Scientist: The target is an HTH hxlR-type domain-containing protein from Robiginitomaculaceae: MSWSSLLKDNSSMAKAVDLVGDRWSLMVLSGCFSGVCRFNQFESFLGINRNLLSARLDKLVDAGLLVRHLYNASPPRYEYQLTNIAQDLRPIIVGLSAWAECHFTKTDAPLTVVHKKCEQKVEVIIRCKSCEIQVSNDDVATKLNPCAGPEALRLFESMSPTSKIID

The starting design is an 84-residue minibinder: KPTITMTGTSGEIIAAVEARRQQRMQRHQQRQRQAQQPGTERERRRRERQQRQYEYQDEDLDDQDDKIKAAARAAEGTTTITVT

This is the structural model for those sequences.
């Protein structure tokens, strides 16, 4: 199975990885959620090559995750702003950071994401929108949609019976 | 990054900074008009990408100008200011 085949078959996970699945796209978005918004701020924040940063910002704008906004006319000054679609990534980005702190950086973590009121660590949960309850990992499954193409069918058939809804 | 050095009184240095900022604003406006000229889609996209590169350069120069002006206001008499 090729990467291009997953994208052609409209895999949602392949689409997400294609859009934001490289290290620099993720770190740019993390910076945005922390208030970093100008090209020179991103360069300083990430220590990234300027040509590579320019390419990643262009990619995120083309994907509709950032907009380049003129915030001062004289002199002209620009910043990158998160779109509404990109704002929905905040819990995912926070979740990645919290997960990495929990399992890998631990007490060596220089920064911790906390709840403002009580200053304790946050956690990310899966919530069923319809039932309005927290859903455990064992209660999450994948359902095949009628529009599925051949690649999605092959992936679905290879999944554990406990990970899928069979109709 | 280019290094810039300016020598003079506070007023002379601030005036020089404002003059170079105004020249950059004029060049920005000219480049913006040129980037919007008719052409093939490939030509327009290339011009837009180049315009963004100039805007990143202008941001660096504007930050230098802010540093120079702050240093000039803190100085007395004739001074030499160098920034990156």
């Amino acid at each position: 199975m090729s990467w291009s085949s997953l994208l052609k078959d409209n895999s949602s996970m392949a689409k997400a990885v294609d859009l934001v699945g490289d290290r620099w796209s993720l770190m740019v978005l993390s910076g945005c959620f922390s208030g970093v918004c100008r090209f020179n701020q991103f360069e300083s924040f990430l220590g990234i090559n300027r040509n590579l940063l320019s390419a990643r910002l262009d990619k995120l704008v083309d994907a509709g995750l950032l907009v380049r906004h003129l915030y001062n006319a004289s002199p002209p000054r620009y910043e990158y702003q998160l779109t509404n679609i990109a704002q929905d990534l905040r819990p995912i980005i926070v979740g990645l950071s919290a997960w990495a702190e929990c399992h890998f950086t631990k007490t060596d973590a220089p920064l911790t994401v906390v709840h403002k009121k009580c200053e304790q660590k946050v956690e990310v949960i899966i919530r069923c929108k319809s039932c309005e309850i927290q859903v455990s990992n064992d209660d999450v499954a994948t359902k095949l949609n009628p529009c599925a193409g051949p690649e999605a069918l092959r992936l679905f058939e290879s999944m554990s019976p406990t990970s899928k809804i069979i109709d | 990054k280019p290094t810039i050095t300016m020598t003079g009184t506070s007023g002379e240095i601030i005036a020089a900074v404002e003059a170079r900022r105004q020249q950059r604003m004029q060049r920005h406006q000219q480049r913006q008009r040129q980037a919007q000229q008719p052409g093939t889609e490939r030509e327009r996209r290339r011009r837009e990408r180049q315009q963004r590169q100039y805007e990143y350069q202008d941001e660096d120069l504007d930050d230098q100008d802010d540093k120079i002006k702050a240093a000039a206001r803190a100085a007395e008499g004739t001074t030499t200011i160098t920034v990156t």

Where do they meet?

Colleague: The binder's second helix lies against target Arg38, Arg50, Arg68 and Arg77, along with Phe39, Asn40, Ser54, Asp58, Tyr78 and Tyr80. Its first helix meets the target loop containing Pro75 and Pro76. All structures and effects here come from computed predictions, not measurements. Each variant is compared with the reference, the best design so far.

Scientist: Binder Asp60 forms a salt bridge with target Arg50. What does D60N do?

Colleague: It is predicted to destabilize the complex, leaving no reliable pose. Asparagine keeps the size but drops the charge, which probably matters beside arginine.

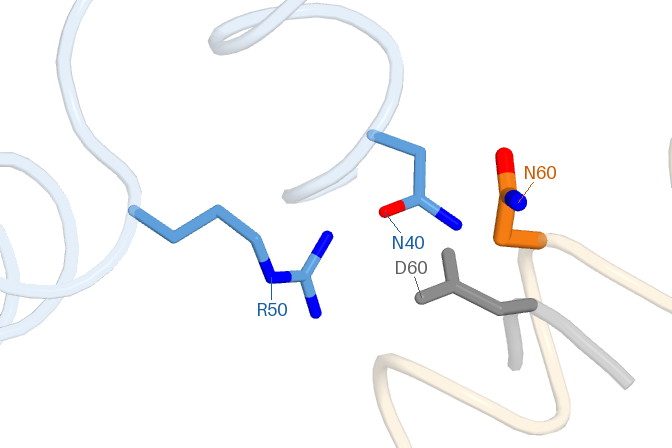
D60N near target Asn40 and Arg50, with the old side chain gray, the new one orange and target residues blue. Each close-up shows one of several predicted models, with close polar atoms joined by dashes; the discussion ignores those that don't recur across predictions.

Scientist: And E55R? Glu55 pairs with target Arg68 and rests against Tyr78.

Colleague: That is also predicted to destabilize the complex. Its placement is uncertain, but facing Arg68 with another positive charge likely turns attraction into repulsion.

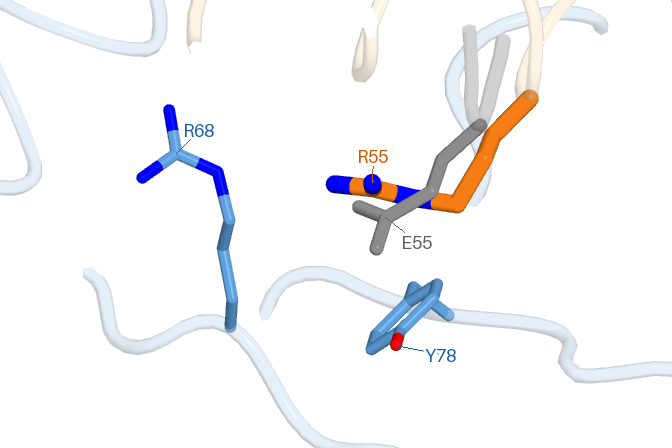
E55R beside target Arg68 and Tyr78.

Scientist: E59Q changes a glutamate that bridges to target Arg38 and touches Asn40.

Colleague: The prediction is a less stable complex, without a trustworthy arrangement. Glutamine has nearly the same shape, so the missing charge is the likely cause.

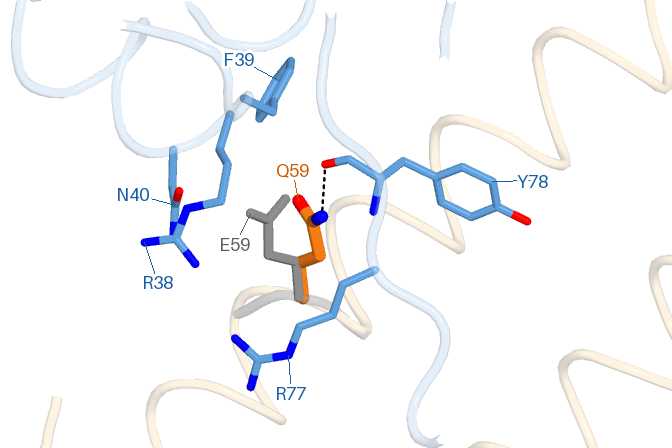
E59Q with target Arg38, Phe39 and Asn40.

Scientist: What about Q53E? Gln53 hydrogen-bonds to target Ser54.

Colleague: It is predicted to destabilize the complex, and its contacts are unresolved. Glutamate cannot donate a hydrogen bond as glutamine can, which may matter here.

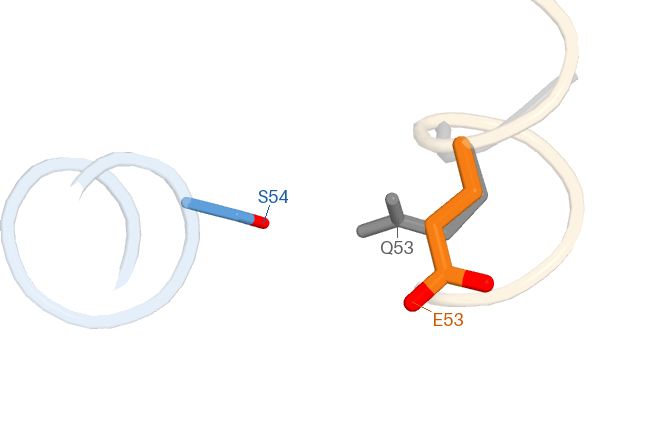
Q53E beside target Ser54.

Scientist: In the first helix, Met25 lies against target Ser74 and Pro75. How does M25V fare?

Colleague: Predicted stability is essentially unchanged, so the reference stays. Valine touches only Pro75. Binder Arg21 and Glu59 gain hydrogen bonds to the target backbone, while binder Asp62 loses Pro75 and Asp66 loses Arg77. These shifts may cancel out.

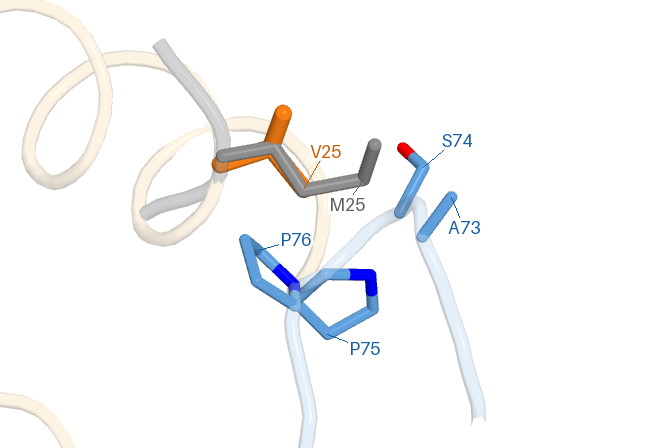
M25V against the target loop from Ala73 to Pro76.

Scientist: Consider H28W+D62M+D63G+D66E. Binder His28 and Asp62 touch target Pro76 and Pro75, respectively. Asp63 bonds to Asn40, and both it and Asp66 pair with Arg77.

Colleague: Together they are predicted to destabilize the complex, with no dependable pose. Glycine removes an acid and tends to weaken helices, but no single substitution can be blamed.

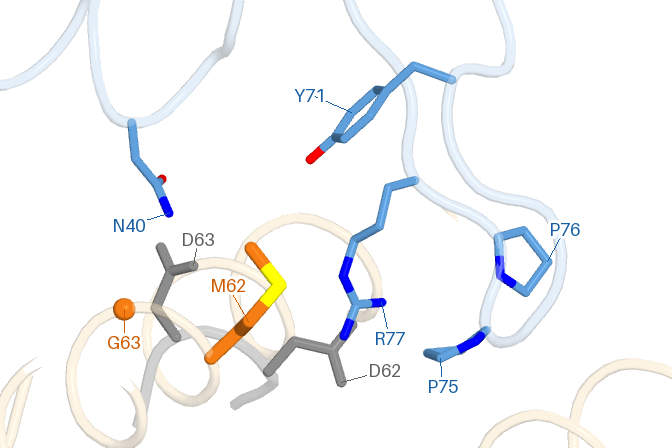
D62M and D63G near target Asn40, Pro75 and Arg77.

Scientist: And R49F+E55Q+E59Y+D62I? Binder Arg49 grazes target Asp58, Glu55 and Glu59 pair with Arg68 and Arg38, and binder Asp62 touches Pro75.

Colleague: This set is predicted to destabilize the complex strongly, and its position is unclear. Stripping acids from a face that meets arginines is a plausible cause, though the effects are inseparable.

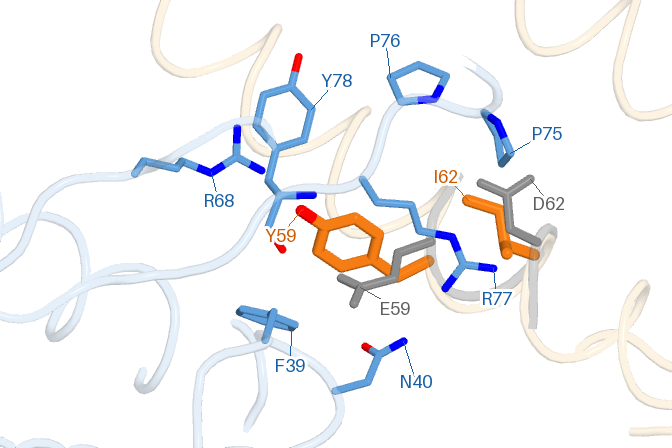
E59Y and D62I overlaid on the reference pose, near target Phe39, Asn40 and Pro75.

Scientist: What does E59I do alone, at the position contacting target Arg38 and Asn40?

Colleague: Predicted stability falls, and the docking is uncertain. Like glutamine, isoleucine cannot form the salt bridge, suggesting again that charge matters.

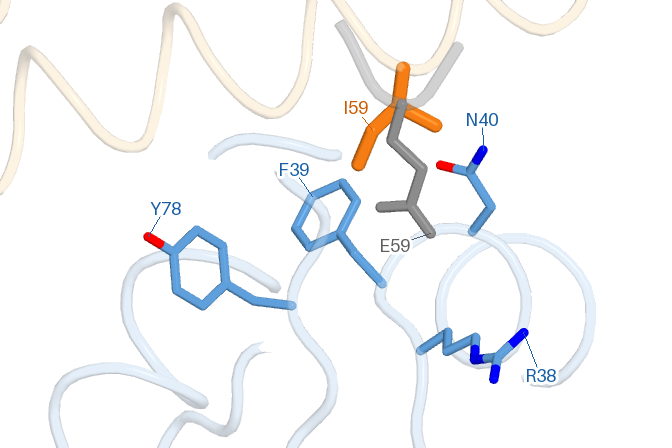
E59I with target Arg38, Phe39 and Asn40.

Scientist: D62K replaces the binder aspartate resting on target Pro75.

Colleague: A large destabilization is predicted, with no convincing pose. Lysine may be too long for this spot, and its charge could repel nearby target Arg77.

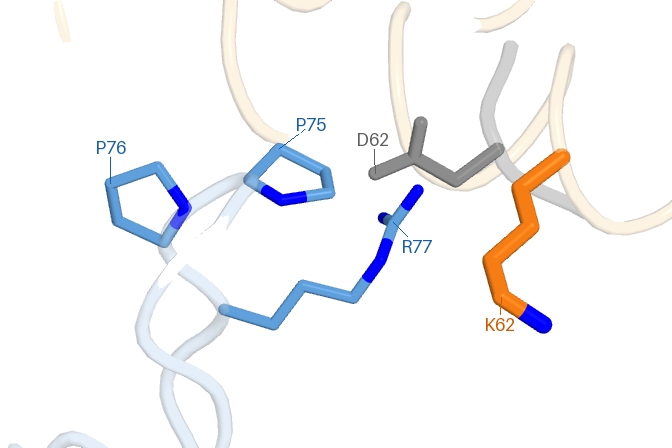
D62K near target Pro75, Pro76 and Arg77.

Scientist: How about R52Y? Arg52 pairs with target Asp58 and lies against Arg68.

Colleague: The complex is predicted to be destabilized. The new contacts are unknown, but tyrosine presumably leaves Asp58 without its positive partner.

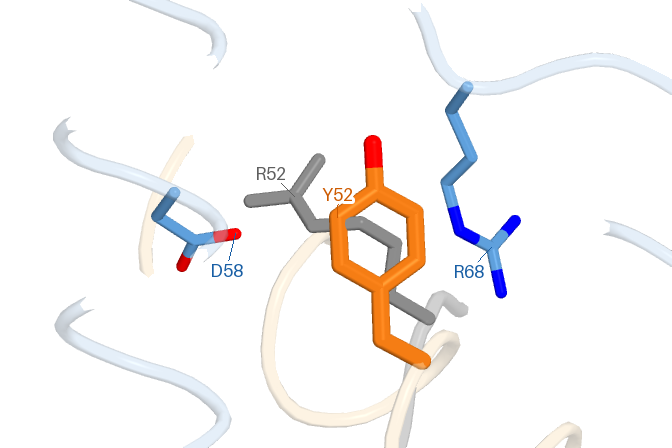
R52Y with target Asp58 and Arg68.

Scientist: D60H returns to the aspartate paired with target Arg50.

Colleague: It is predicted to destabilize the complex, again without a settled arrangement. Histidine, like asparagine, lacks the negative charge that Arg50 seems to favor.

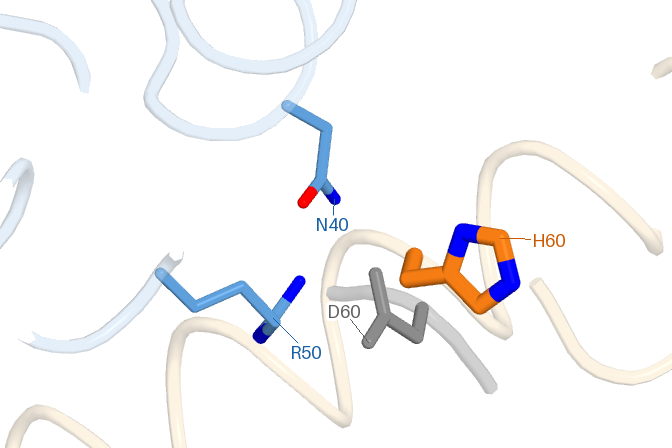
D60H near target Asn40 and Arg50.

Scientist: And M25F, where methionine touches target Ser74 and Pro75?

Colleague: This is predicted to stabilize the complex and becomes the reference. Phenylalanine rests on Pro76 instead. Aromatic rings stack well against proline, which may explain a gain that the smaller valine does not offer.

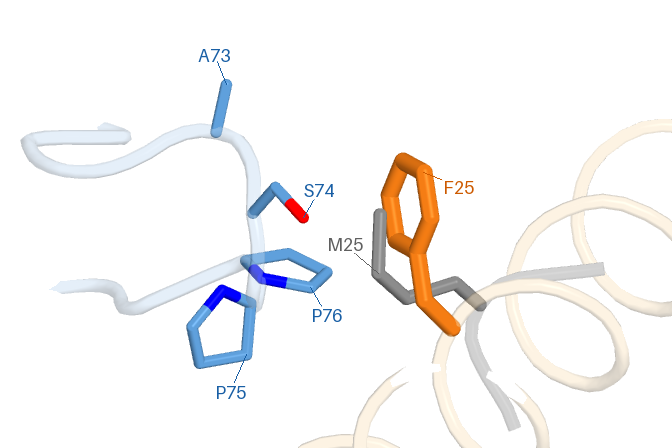
M25F against the target loop from Ala73 to Pro76.

Scientist: With Phe25 in place, what does D62N do to the binder residue touching target Pro75?

Colleague: It is predicted to stabilize the complex greatly, so it is carried forward too. Asn62 keeps the Pro75 contact, while binder Glu59 gains a hydrogen bond to the backbone of target Asn40, and Asp60 also bonds to Asn40. Removing a charge without adding bulk may let this acid-rich helix settle better.

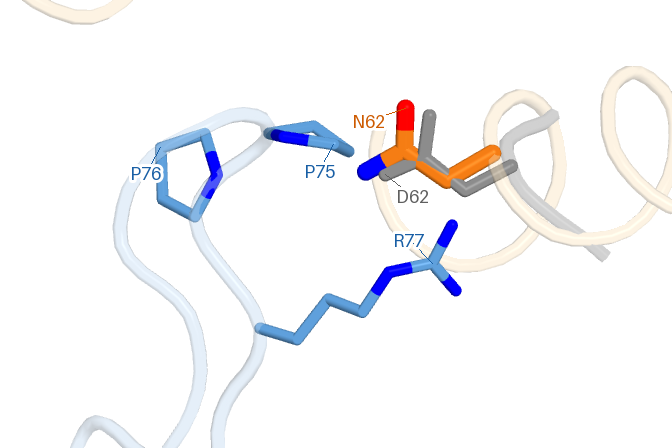
D62N near target Pro75, Pro76 and Arg77.

Scientist: Take Q32L+E41R+D65E+K69L. Gln32 only brushes target Tyr78, and the others make no lasting target contact.

Colleague: The combination is predicted to stabilize the complex and becomes the reference. None of the new side chains touches the target consistently, but binder His28 now packs against Tyr78 and hydrogen-bonds to it. The effect seems indirect, and the contacts do not reveal which substitution is responsible.

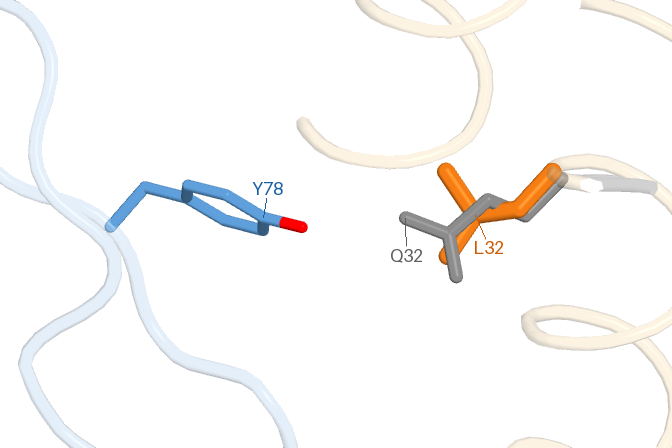
Q32L near target Tyr78.

Scientist: What about R45W+Y56F+E59K+D60F? Binder Arg45 now pairs with the target's Asp62. Tyr56 touches target Phe39 and Ser54 and hydrogen-bonds to Tyr80. Glu59 and Asp60 pair with Arg38 and Arg50, and both bond to Asn40.

Colleague: Predicted stability drops sharply, and no clear pose emerges. Losing those charge pairs and the tyrosine hydroxyl, while placing lysine near Arg38, could all contribute.

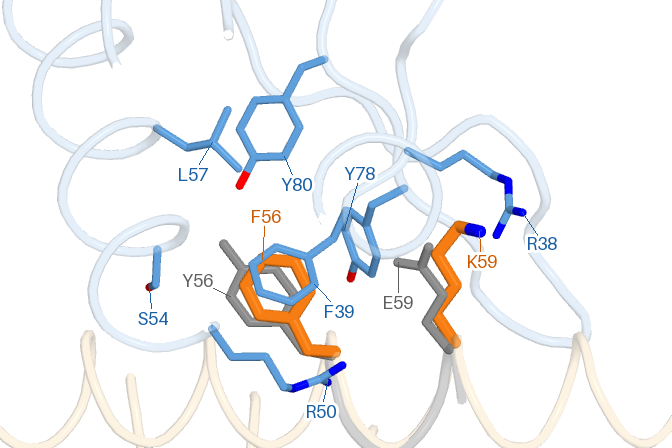
E59K and Y56F overlaid on the reference pose, near target Arg38, Phe39 and Tyr80.

Scientist: And Y56K+E59Q+D63T+D66W? Tyr56 and Glu59 have those same contacts, Asp63 now engages target Arg38 and Asn40, and Asp66 pairs with Arg77.

Colleague: These are predicted to destabilize the complex severely, leaving the binder's placement in doubt. Aromatic packing and acidic partners probably go together. E59Q is unfavorable alone in the starting design, but its share here is unknown.

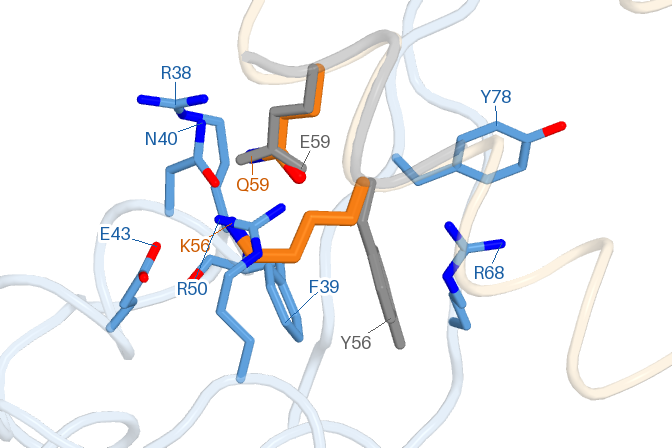
Y56K and E59Q overlaid on the reference pose, near target Arg38, Phe39 and Asn40.

Scientist: N62E changes the binder asparagine lying against target Pro75.

Colleague: It is predicted to destabilize the complex markedly. Glutamate keeps Pro75 and gains a salt bridge with target Arg77, but binder Arg21 loses Pro75 and His28 loses its hydrogen bond to Tyr78. The longer, charged side chain may disturb the first helix's fit, outweighing the new bridge.

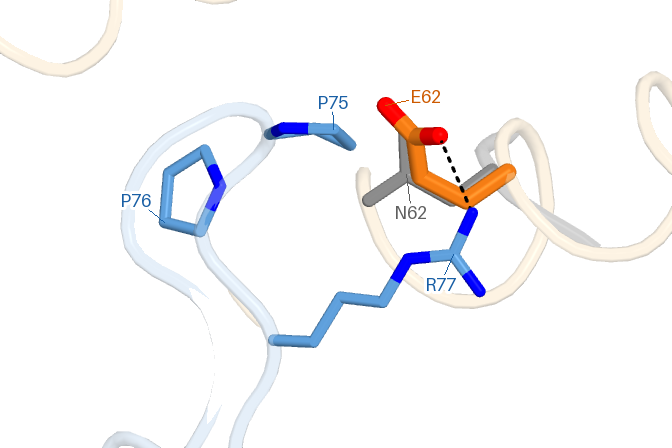
N62E near target Pro75, Pro76 and Arg77.

Scientist: Which design comes out best overall?

Colleague: The one carrying M25F+Q32L+E41R+D62N+D65E+K69L, with a confidently modelled interface and a complex predicted to be far more stable than at the start: KPTITMTGTSGEIIAAVEARRQQRFQRHQQRLRQAQQPGTRRERRRRERQQRQYEYQDEDLNDQEDKILAAARAAEGTTTITVT

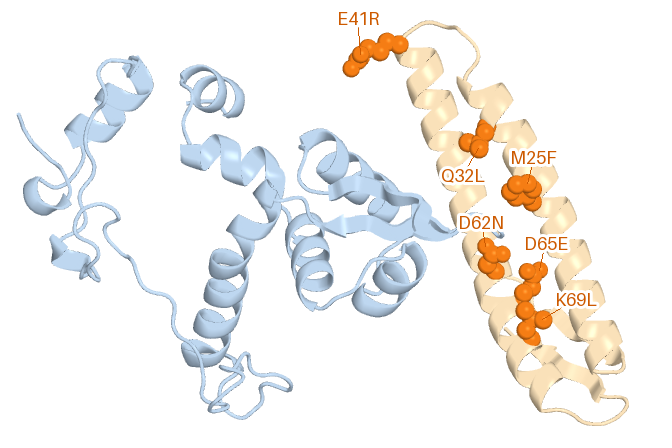
The final complex, with the target pale blue, the binder pale orange and side chains that differ from the start as orange spheres.

Scientist: So what does this target want from a binder?

Colleague: The predictions favor acids at binder positions 55, 59 and 60, facing target Arg68, Arg38 and Arg50. They also favor Arg52 opposite target Asp58, and neutral Gln53 beside Ser54. Binder Arg45, Asp63 and Asp66 add salt bridges, and Tyr56 and His28 contact the target's aromatic residues, though these five are only changed in combinations.

Against the target's proline loop, the predictions prefer an aromatic ring at binder position 25 and a short, neutral amide at 62. They argue against removing or reversing the charges of the central salt bridges, adding an acid at 53, or putting a long, charged side chain at 62, even one that makes a new salt bridge.